Mutating a nanobody against the strands of ribosomal protein bL21

The surface that the nanobody covers on bL21, a protein of the bacterial large ribosomal subunit, consists mostly of beta strands. One strand near the N terminus offers backbone groups and polar side chains for hydrogen bonding, and a hydrophobic patch lies nearby. Every structure here is a prediction, and each verdict on binding is computed from those structures rather than measured.

Target sequence: MYAIIESGGMQFRVEPGLKLNVPRIQAEEGDPVKLDRVMLVADGEKVSVGNPLVEGASVDAQVVEHGRGSKITVYKRKKRKGYEKTIGHRQDYTRIEIKSINT

Starting nanobody: QVQLQESGGGLVQAGGSLRLSCKASGITGSIILMTWYRQAPGKERELVALILNGVFKFTVDSVKGRFTISRDNVQNTVYLEMNNLKPEDTAVYYCNALPSGEVLAYWGQGTQVTVSS

Here is the predicted structure of the unmutated complex.
């Protein structure tokens, strides 16, 4: 059983036990989080498709940690000592662990 | 790196037809889900159609019977055949793809469809 969720303008395939980084969620480490933007749920041959969201579906997760890293590193070339990497905007993220998919 | 390229948009009269294409490149495996979304000015992006595992197809009620999704596995391309187009179908159409074994889905840049009355 897996779901497609939308978080921070991005879409993710999730299943129970998965740990993933998503755009920063306002919550504390260890807190439960309910992800209510579920676009699709696949359970064997049964597929529920949202328009836009699967009604009554949610994903329970737990915050593992917050961090700051680049999901997208933007390089600008500067004429100093050859090729230079210009670090773009760093993306704050929240690492979550998927606990359950509720339908 | 995965890249999606939509094509086939344009201006068409009501009742006309268009075929949208979404070609995926940089894929090292199969794609488990390909989805068409659309976004009209001032509205939220909405689902139009999807194909899961190359066999399960879904289209939303507002376009059912008029739009058909299909996939060419050889070319890693998904199509949206749009028939009997109506002015309310005017939107930017986006392709979304989820490769096998990946968590993150990828977006195309979008292609404009304009249906004149």
């Amino acid at each position: 059983m897996y779901a497609i969720i939308e978080s921070g303008g991005m879409q993710f395939r999730v299943e129970p036990g998965l740990k993933l980084n998503v755009p920063r969620i306002q919550a504390e480490e260890g807190d439960p989080v309910k992800l209510d933007r579920v676009m699709l749920v696949a359970d064997g041959e049964k597929v529920s498709v949202g328009n836009p969201l699967v009604e009554g579906a949610s994903v329970d997760a737990q915050v593992v940690e917050h961090g700051r890293g680049s999901k997208i590193t933007v390089y600008k070339r500067k004429k100093r000592k050859g090729y230079e990497k210009t670090i773009g905007h760093r993306q704050d993220y929240t690492r979550i662990e998927i606990k359950s998919i509720n339908t | 790196q995965v890249q999606l390229q939509e094509s086939g948009g344009g201006l068409v009269q009501a009742g006309g037809s268009l075929r949208l294409s979404c070609k995926a490149s940089g894929i090292t495996g199969s794609i488990i889900l390909m989805t068409w979304y659309r976004q009209a000015p001032g509205k939220e992006r909405e689902l139009v159609a999807l194909i899961l595992n190359g066999v399960f197809k879904f289209t939303v009620d507002s376009v059912k019977g008029r739009f058909t999704i299909s996939r060419d596995n050889v070319q890693n391309t998904v199509y949206l055949e749009m028939n009997n187009l109506k002015p309310e179908d005017t939107a930017v159409y986006y392709c979304n793809a989820l490769p096998s074994g990946e968590v993150l889905a990828y977006w195309g840049q979008g292609t404009q469809v304009t249906v004149s009355s």

Both chains are numbered sequentially, without an antibody numbering scheme. Initially, the binder's CDR3 runs alongside target Q11 to R13, CDR1 reaches I4 and R13, and CDR2 covers V47 and V49. Mutations are always in the binder. Each trial modifies the running best, at first the starting design, and is carried forward only if it improves on it.

The first trial is F58M/G101R/E102Y. In CDR2, F58 rests on target V49, while G101 and E102 in CDR3 graze target R13. Predicted affinity falls sharply, and the variant has no reliable placement on the target. An added arginine and a lost acid may be unwelcome beside the positive R13, although the mutations cannot be judged separately.

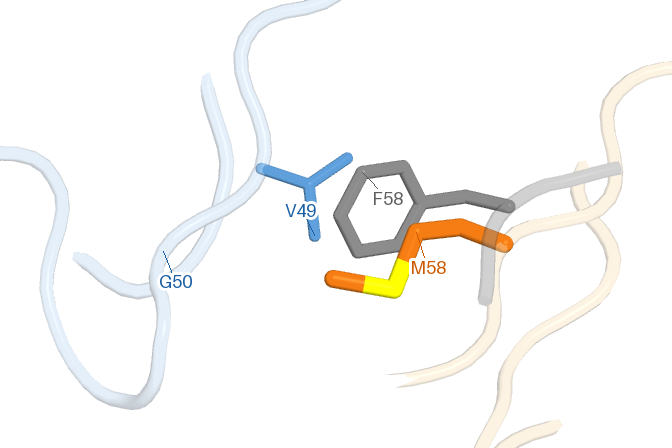
F58M near target V49 and G50, with the old side chain gray, the new one orange and target residues blue. Only one of the repeated predictions is pictured each time, with dashes for its possible hydrogen bonds; the discussion ignores those that don't recur across predictions.

Trial 2, N96R, replaces a CDR3 asparagine that brushes target Q11. The variant is expected to be a much weaker binder, and the model cannot settle on a complex. A long, charged side chain probably does not fit where the small amide sits.

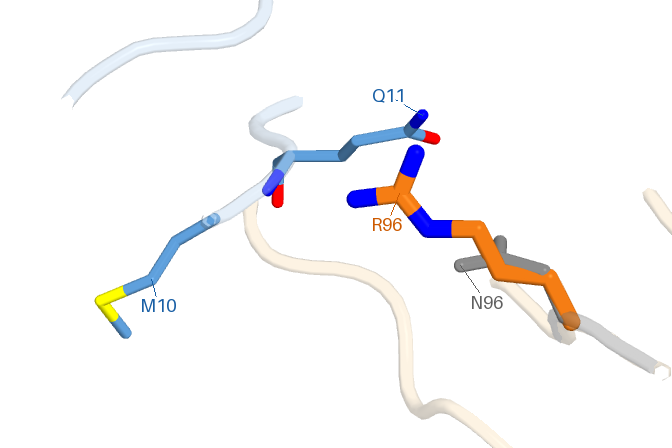
N96R, overlaid on the earlier pose, with target M10 and Q11.

In trial 3, L50Y/L52F/L98F makes aromatic residues of the leucines that touch target V49, V47 and R13, respectively. It comes out far behind in the prediction. With no dependable pose to inspect, crowding by at least one of the rings is only a plausible explanation.

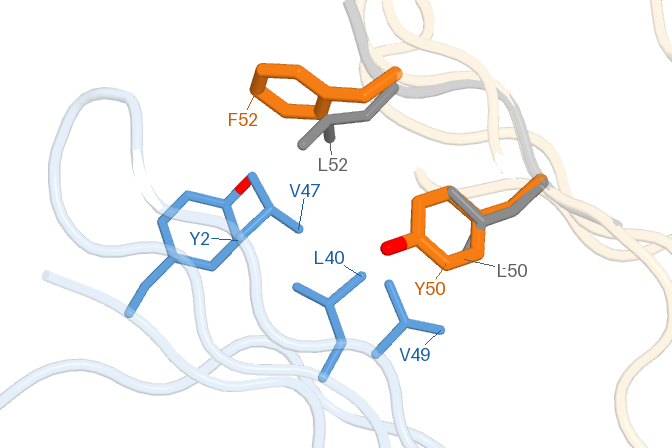
L50Y and L52F, overlaid on the earlier pose, with target Y2, L40, V47 and V49.

Trial 4 is K57I/A105F. K57 in CDR2 has no persistent target contact, and A105 in CDR3 forms a backbone hydrogen bond with target Q11. Predicted affinity rises greatly, making this the running best. The pose shifts, F105 lies against target I4 and Q11, and binder N96 gains a hydrogen bond to Q11. Since I57 also stays clear of the target, the likelier contributor is the ring, covering surface that alanine cannot reach.

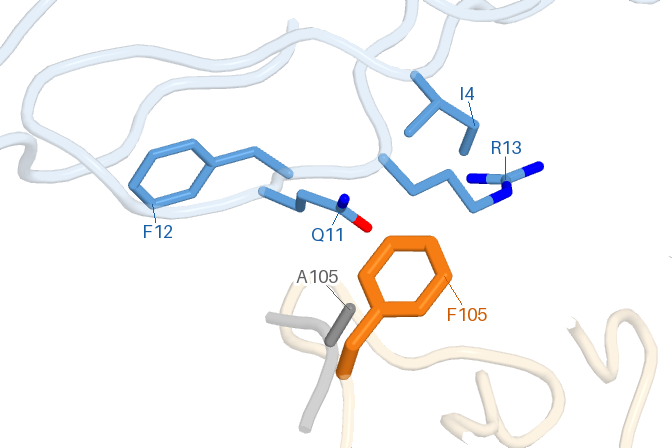
A105F with target I4, Q11, F12 and R13.

Trial 5 combines F56L/V103L/F105G. F56 covers target V47 and V49, V103 touches F12 and L18 while pairing with the R13 backbone, and F105 contacts I4 and Q11. A far weaker binder is predicted, with no well-defined binding mode. Glycine removes the ring and may loosen the CDR3 strand, but either other mutation could add to the loss.

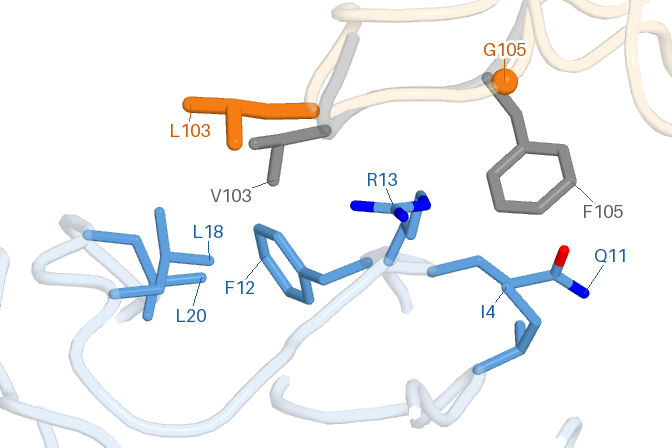
V103L and F105G, overlaid on the earlier pose, with target I4, Q11, F12, R13 and L18.

F58L/F105T, in trial 6, exchanges the phenylalanines that meet target V49 and the I4 and Q11 pair. Predicted affinity drops steeply, and the pose becomes uncertain. Threonine generally suits beta strands, so lost side-chain coverage at one or both positions seems a better explanation than backbone preference.

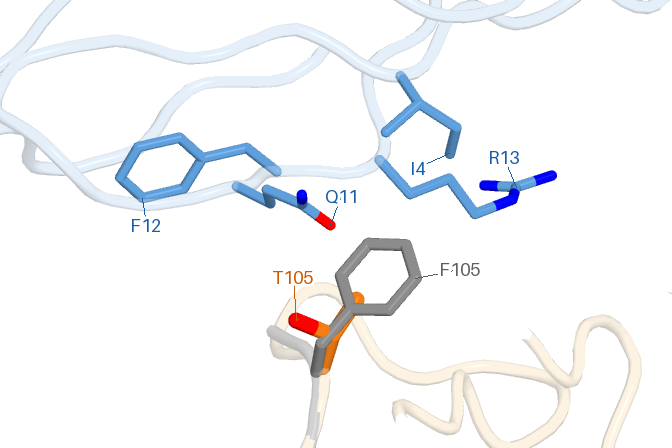
F105T, overlaid on the earlier pose, with target I4, Q11, F12 and R13.

Trial 7 introduces I32E/F58H/L104A. I32 in CDR1 now only skims target Y2, F58 rests on V49, and L104 in CDR3 touches M10 and F12. This variant comes out ahead in the prediction and becomes the running best. E32 lies along target R13, forms a salt bridge with it and hydrogen-bonds to Y2. H58 retains V49, and A104 retains F12 but not M10. Charge pairing is an attractive explanation, though the gain belongs to the mutations jointly.

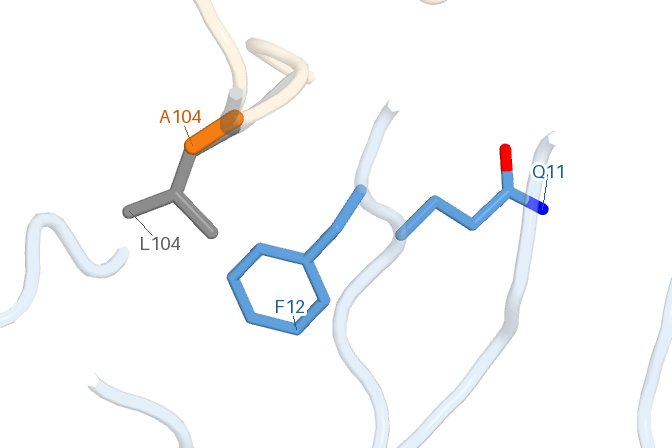
L104A with target Q11 and F12, the old binder overlaid on the new pose.

Trial 8, E32F, replaces the glutamate engaging target Y2 and R13. Predicted affinity is essentially unchanged, so E32 stays. The phenylalanine lies against both residues, suggesting that a broad ring can compensate for the polar interactions and that the salt bridge is not essential.

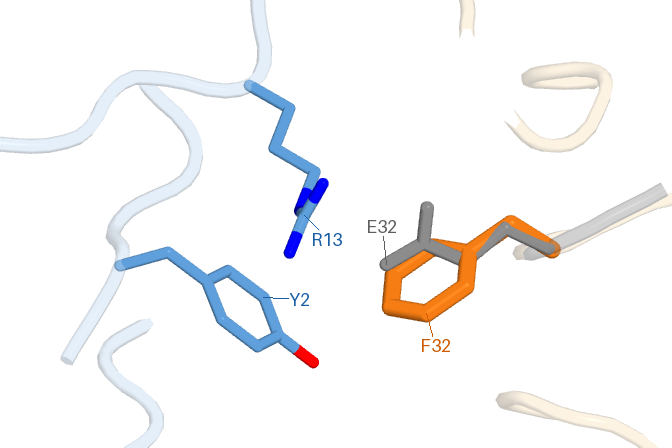
E32F with target Y2 and R13.

Trial 9, E32L/N96T, alters the same glutamate along with the asparagine that hydrogen-bonds to target Q11. The result is expected to bind much more weakly. L32 reaches only Y2, T96 has no lasting contact, and the pose moves. Binder A104 loses F12, F105 loses its backbone bond to Q11, and W107 also leaves Q11. This spreading disruption suggests that one or both replaced residues help hold CDR3 in position.

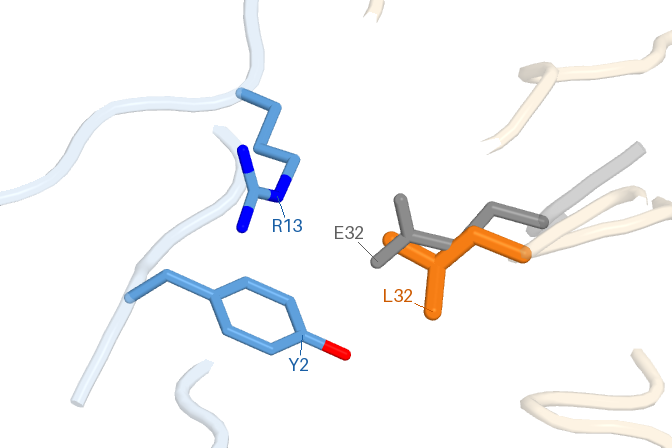
E32L with target Y2 and R13.

Trial 10 applies E32V/F56L/H58F to the partner of target Y2 and R13, the ring over V47 and V49, and the histidine on V49. Predicted affinity falls. V32 makes no consistent contact, L56 keeps only V47, and F58 still meets V49. The shorter side chains at 32 and 56 may be responsible, though reverting 58 could also matter.

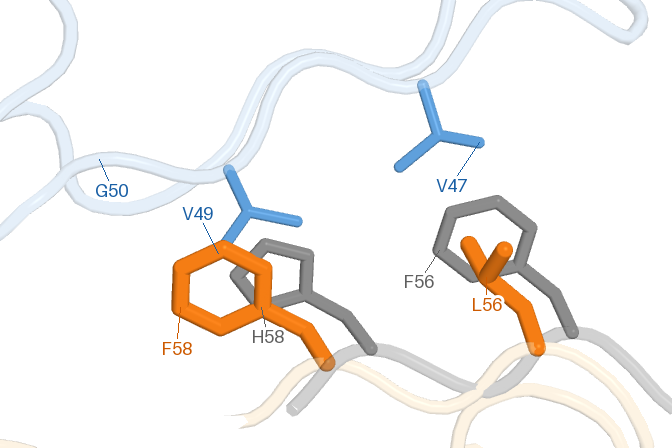
F56L and H58F with target V47, V49 and G50.

In trial 11, L52M changes a CDR2 leucine that sits against target V47. The prediction puts the variant about level, and leucine is kept. Methionine touches L40 as well as V47, but its flexibility may offset the extra reach.

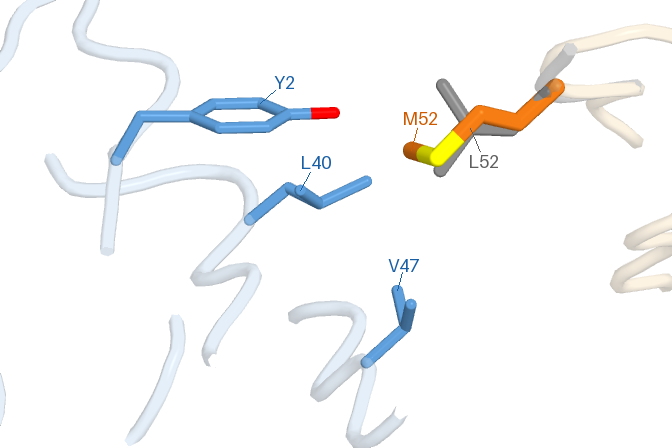
L52M with target Y2, L40 and V47.

Trial 12 is L33I, at a CDR1 leucine that by now makes only glancing contact with target I4. The variant is expected to be a stronger binder and takes over as the running best. I33 sits more fully against I4, while binder E32 loses its hydrogen bond to Y2. Branching at the beta carbon may improve the local fit or steady the backbone.

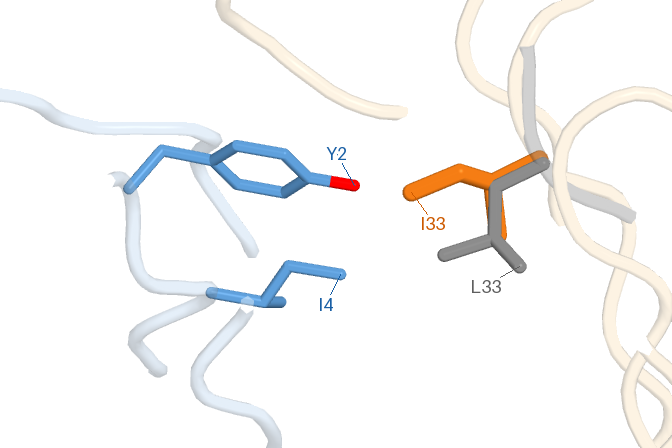
L33I with target Y2 and I4.

Trial 13 repeats L52M with I33 present, again replacing the leucine on target V47. Predicted affinity hardly moves, and L52 remains. This time methionine touches only V47, so either hydrophobic side chain appears adequate.

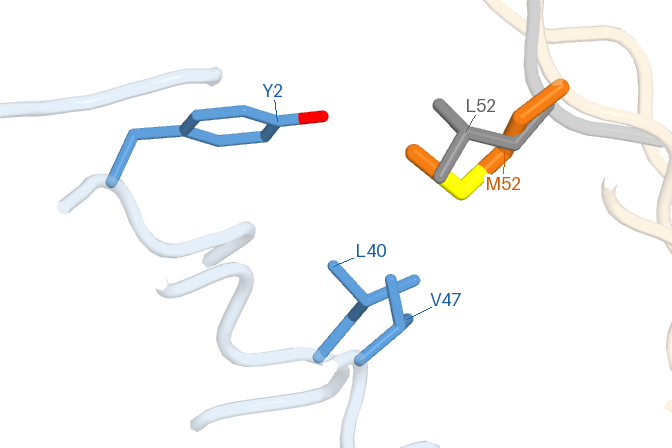
L52M in the I33 background, with target Y2, L40 and V47.

Trial 14 is E32Q/A104S/F105L. E32 pairs with target R13, A104 touches F12, and F105 spans I4, Q11 and F12 while bonding to the Q11 backbone. In the prediction the variant falls far behind. Q32 hydrogen-bonds to Y2 and R13, S104 just grazes Q11 and F12, and L105 keeps all of the ring's partners. These modest contact changes do not fully explain the loss, to which a neutralized charge, a polar residue beside F12 and a smaller side chain at 105 may each contribute.

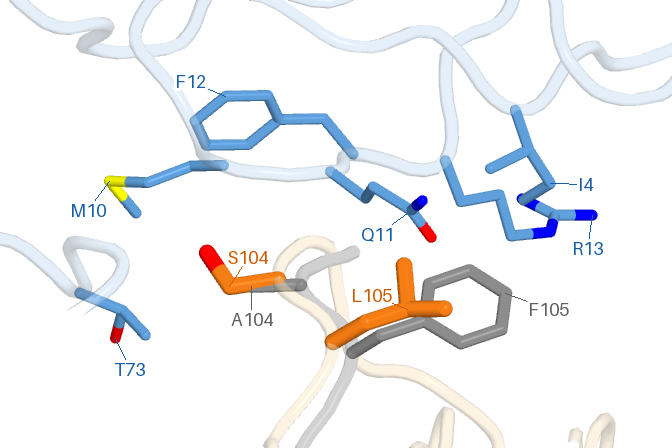
F105L and A104S with target I4, M10, Q11, F12 and R13.

In trial 15, E32D/I33V/N96R shortens the residues contacting target R13 and I4 and replaces the hydrogen-bond partner of Q11. Predicted affinity falls heavily, and no trustworthy complex emerges. N96R is similarly damaging alone in trial 2, so little can be concluded about D32 or V33.

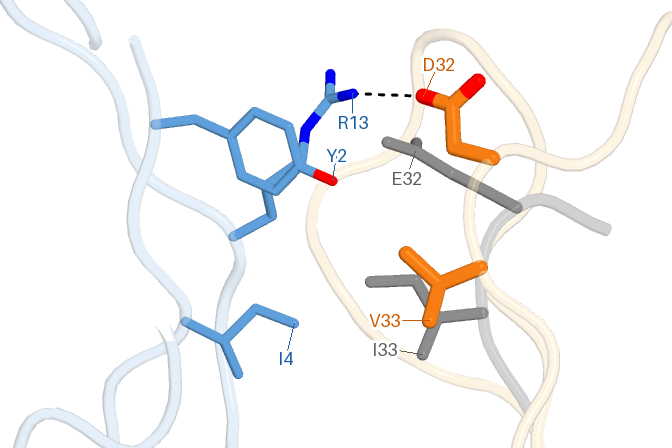
E32D and I33V with target Y2, I4 and R13.

Trial 16, L50F/F105L, puts a ring in place of the leucine on target V49 and removes the ring over I4, Q11 and F12. The variant is expected to be a far weaker binder, and its placement is unresolved. L105 still permits a defined pose in trial 14, so bulk at 50 may add to the damage, consistent with trial 3.

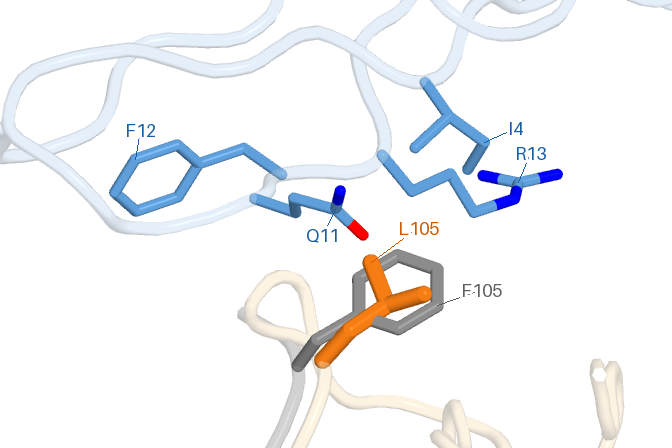
F105L with target I4, Q11, F12 and R13.

Trial 17 makes the single mutation F105M, at the residue spanning target I4, Q11 and F12. It comes out behind in the prediction. Methionine preserves the backbone bond and side-chain contact with Q11 but loses I4 and F12. This isolates the value of the phenylalanine, whose broad, rigid ring probably bridges the strands better than a flexible chain.

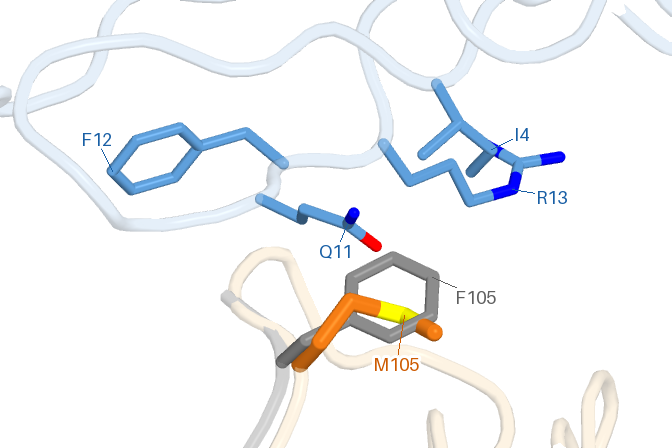
F105M with target I4, Q11, F12 and R13.

I33T, in trial 18, places a smaller, polar residue where isoleucine meets target I4. Predicted affinity stays about the same, and I33 is retained. Threonine has no sustained target contact, so touching I4 cannot readily explain the gain in trial 12. The beta branching shared by threonine and isoleucine may matter more.

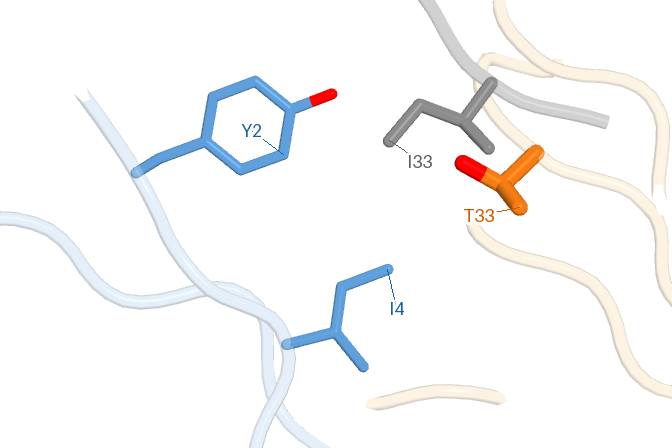
I33T with target Y2 and I4.

Trial 19, H58V, replaces the histidine resting on target V49. A weaker binder is predicted. Valine still touches V49, but binder L50 and F56 lose that residue, and I33 loses I4. A ring at 58 may therefore help seat its neighbors.

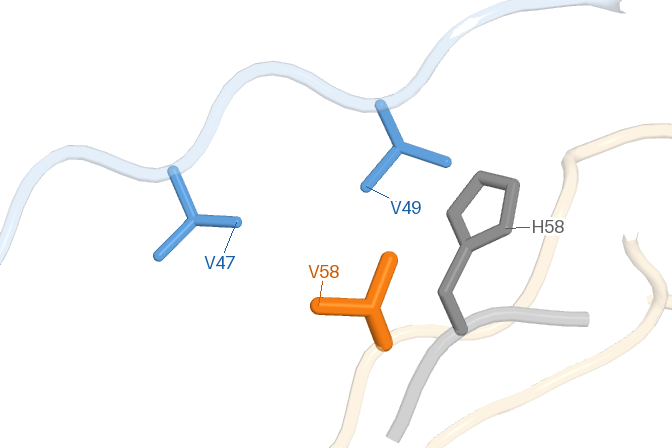
H58V with target V47 and V49.

The overall best design is that of trial 12, carrying I32E/L33I/K57I/F58H/L104A/A105F. Its interface is modelled with confidence, and its predicted affinity is far above that of the starting nanobody.

Final nanobody: QVQLQESGGGLVQAGGSLRLSCKASGITGSIEIMTWYRQAPGKERELVALILNGVFIHTVDSVKGRFTISRDNVQNTVYLEMNNLKPEDTAVYYCNALPSGEVAFYWGQGTQVTVSS

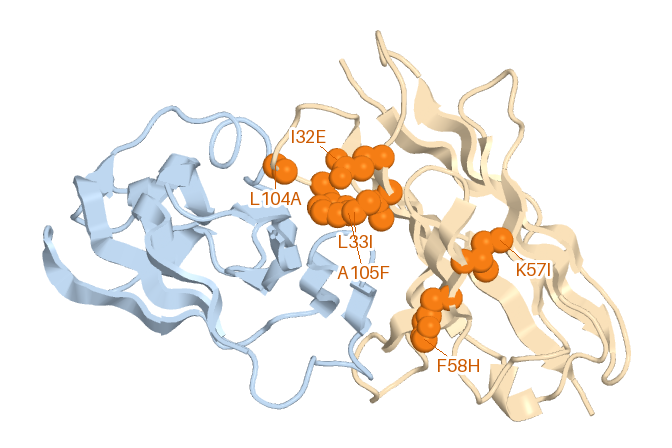
The final complex, with the target pale blue, the binder pale orange and side chains that differ from the start as orange spheres.

Against this target, the predictions favor a CDR3 that pairs with the backbone of Q11 and R13 through binder positions 105 and 103, with phenylalanine at 105 covering target I4, Q11 and F12. Target Q11 also takes hydrogen bonds from binder Y37 and N96 and contacts W107, while alanine at 104 suffices against F12. Beside target R13, binder position 32 accepts glutamate or phenylalanine, and position 33 does best with beta-branched isoleucine or threonine. Target V47 and V49 are well served by leucine at binder position 50, leucine or methionine at 52, and rings at 56 and 58.

The predictions argue most directly against arginine at 96, methionine at 105 and valine at 58. Other replacements of F105, aromatic residues at 50 and added positive charge near target R13 also look unfavorable, although those are seen only in combination with other mutations.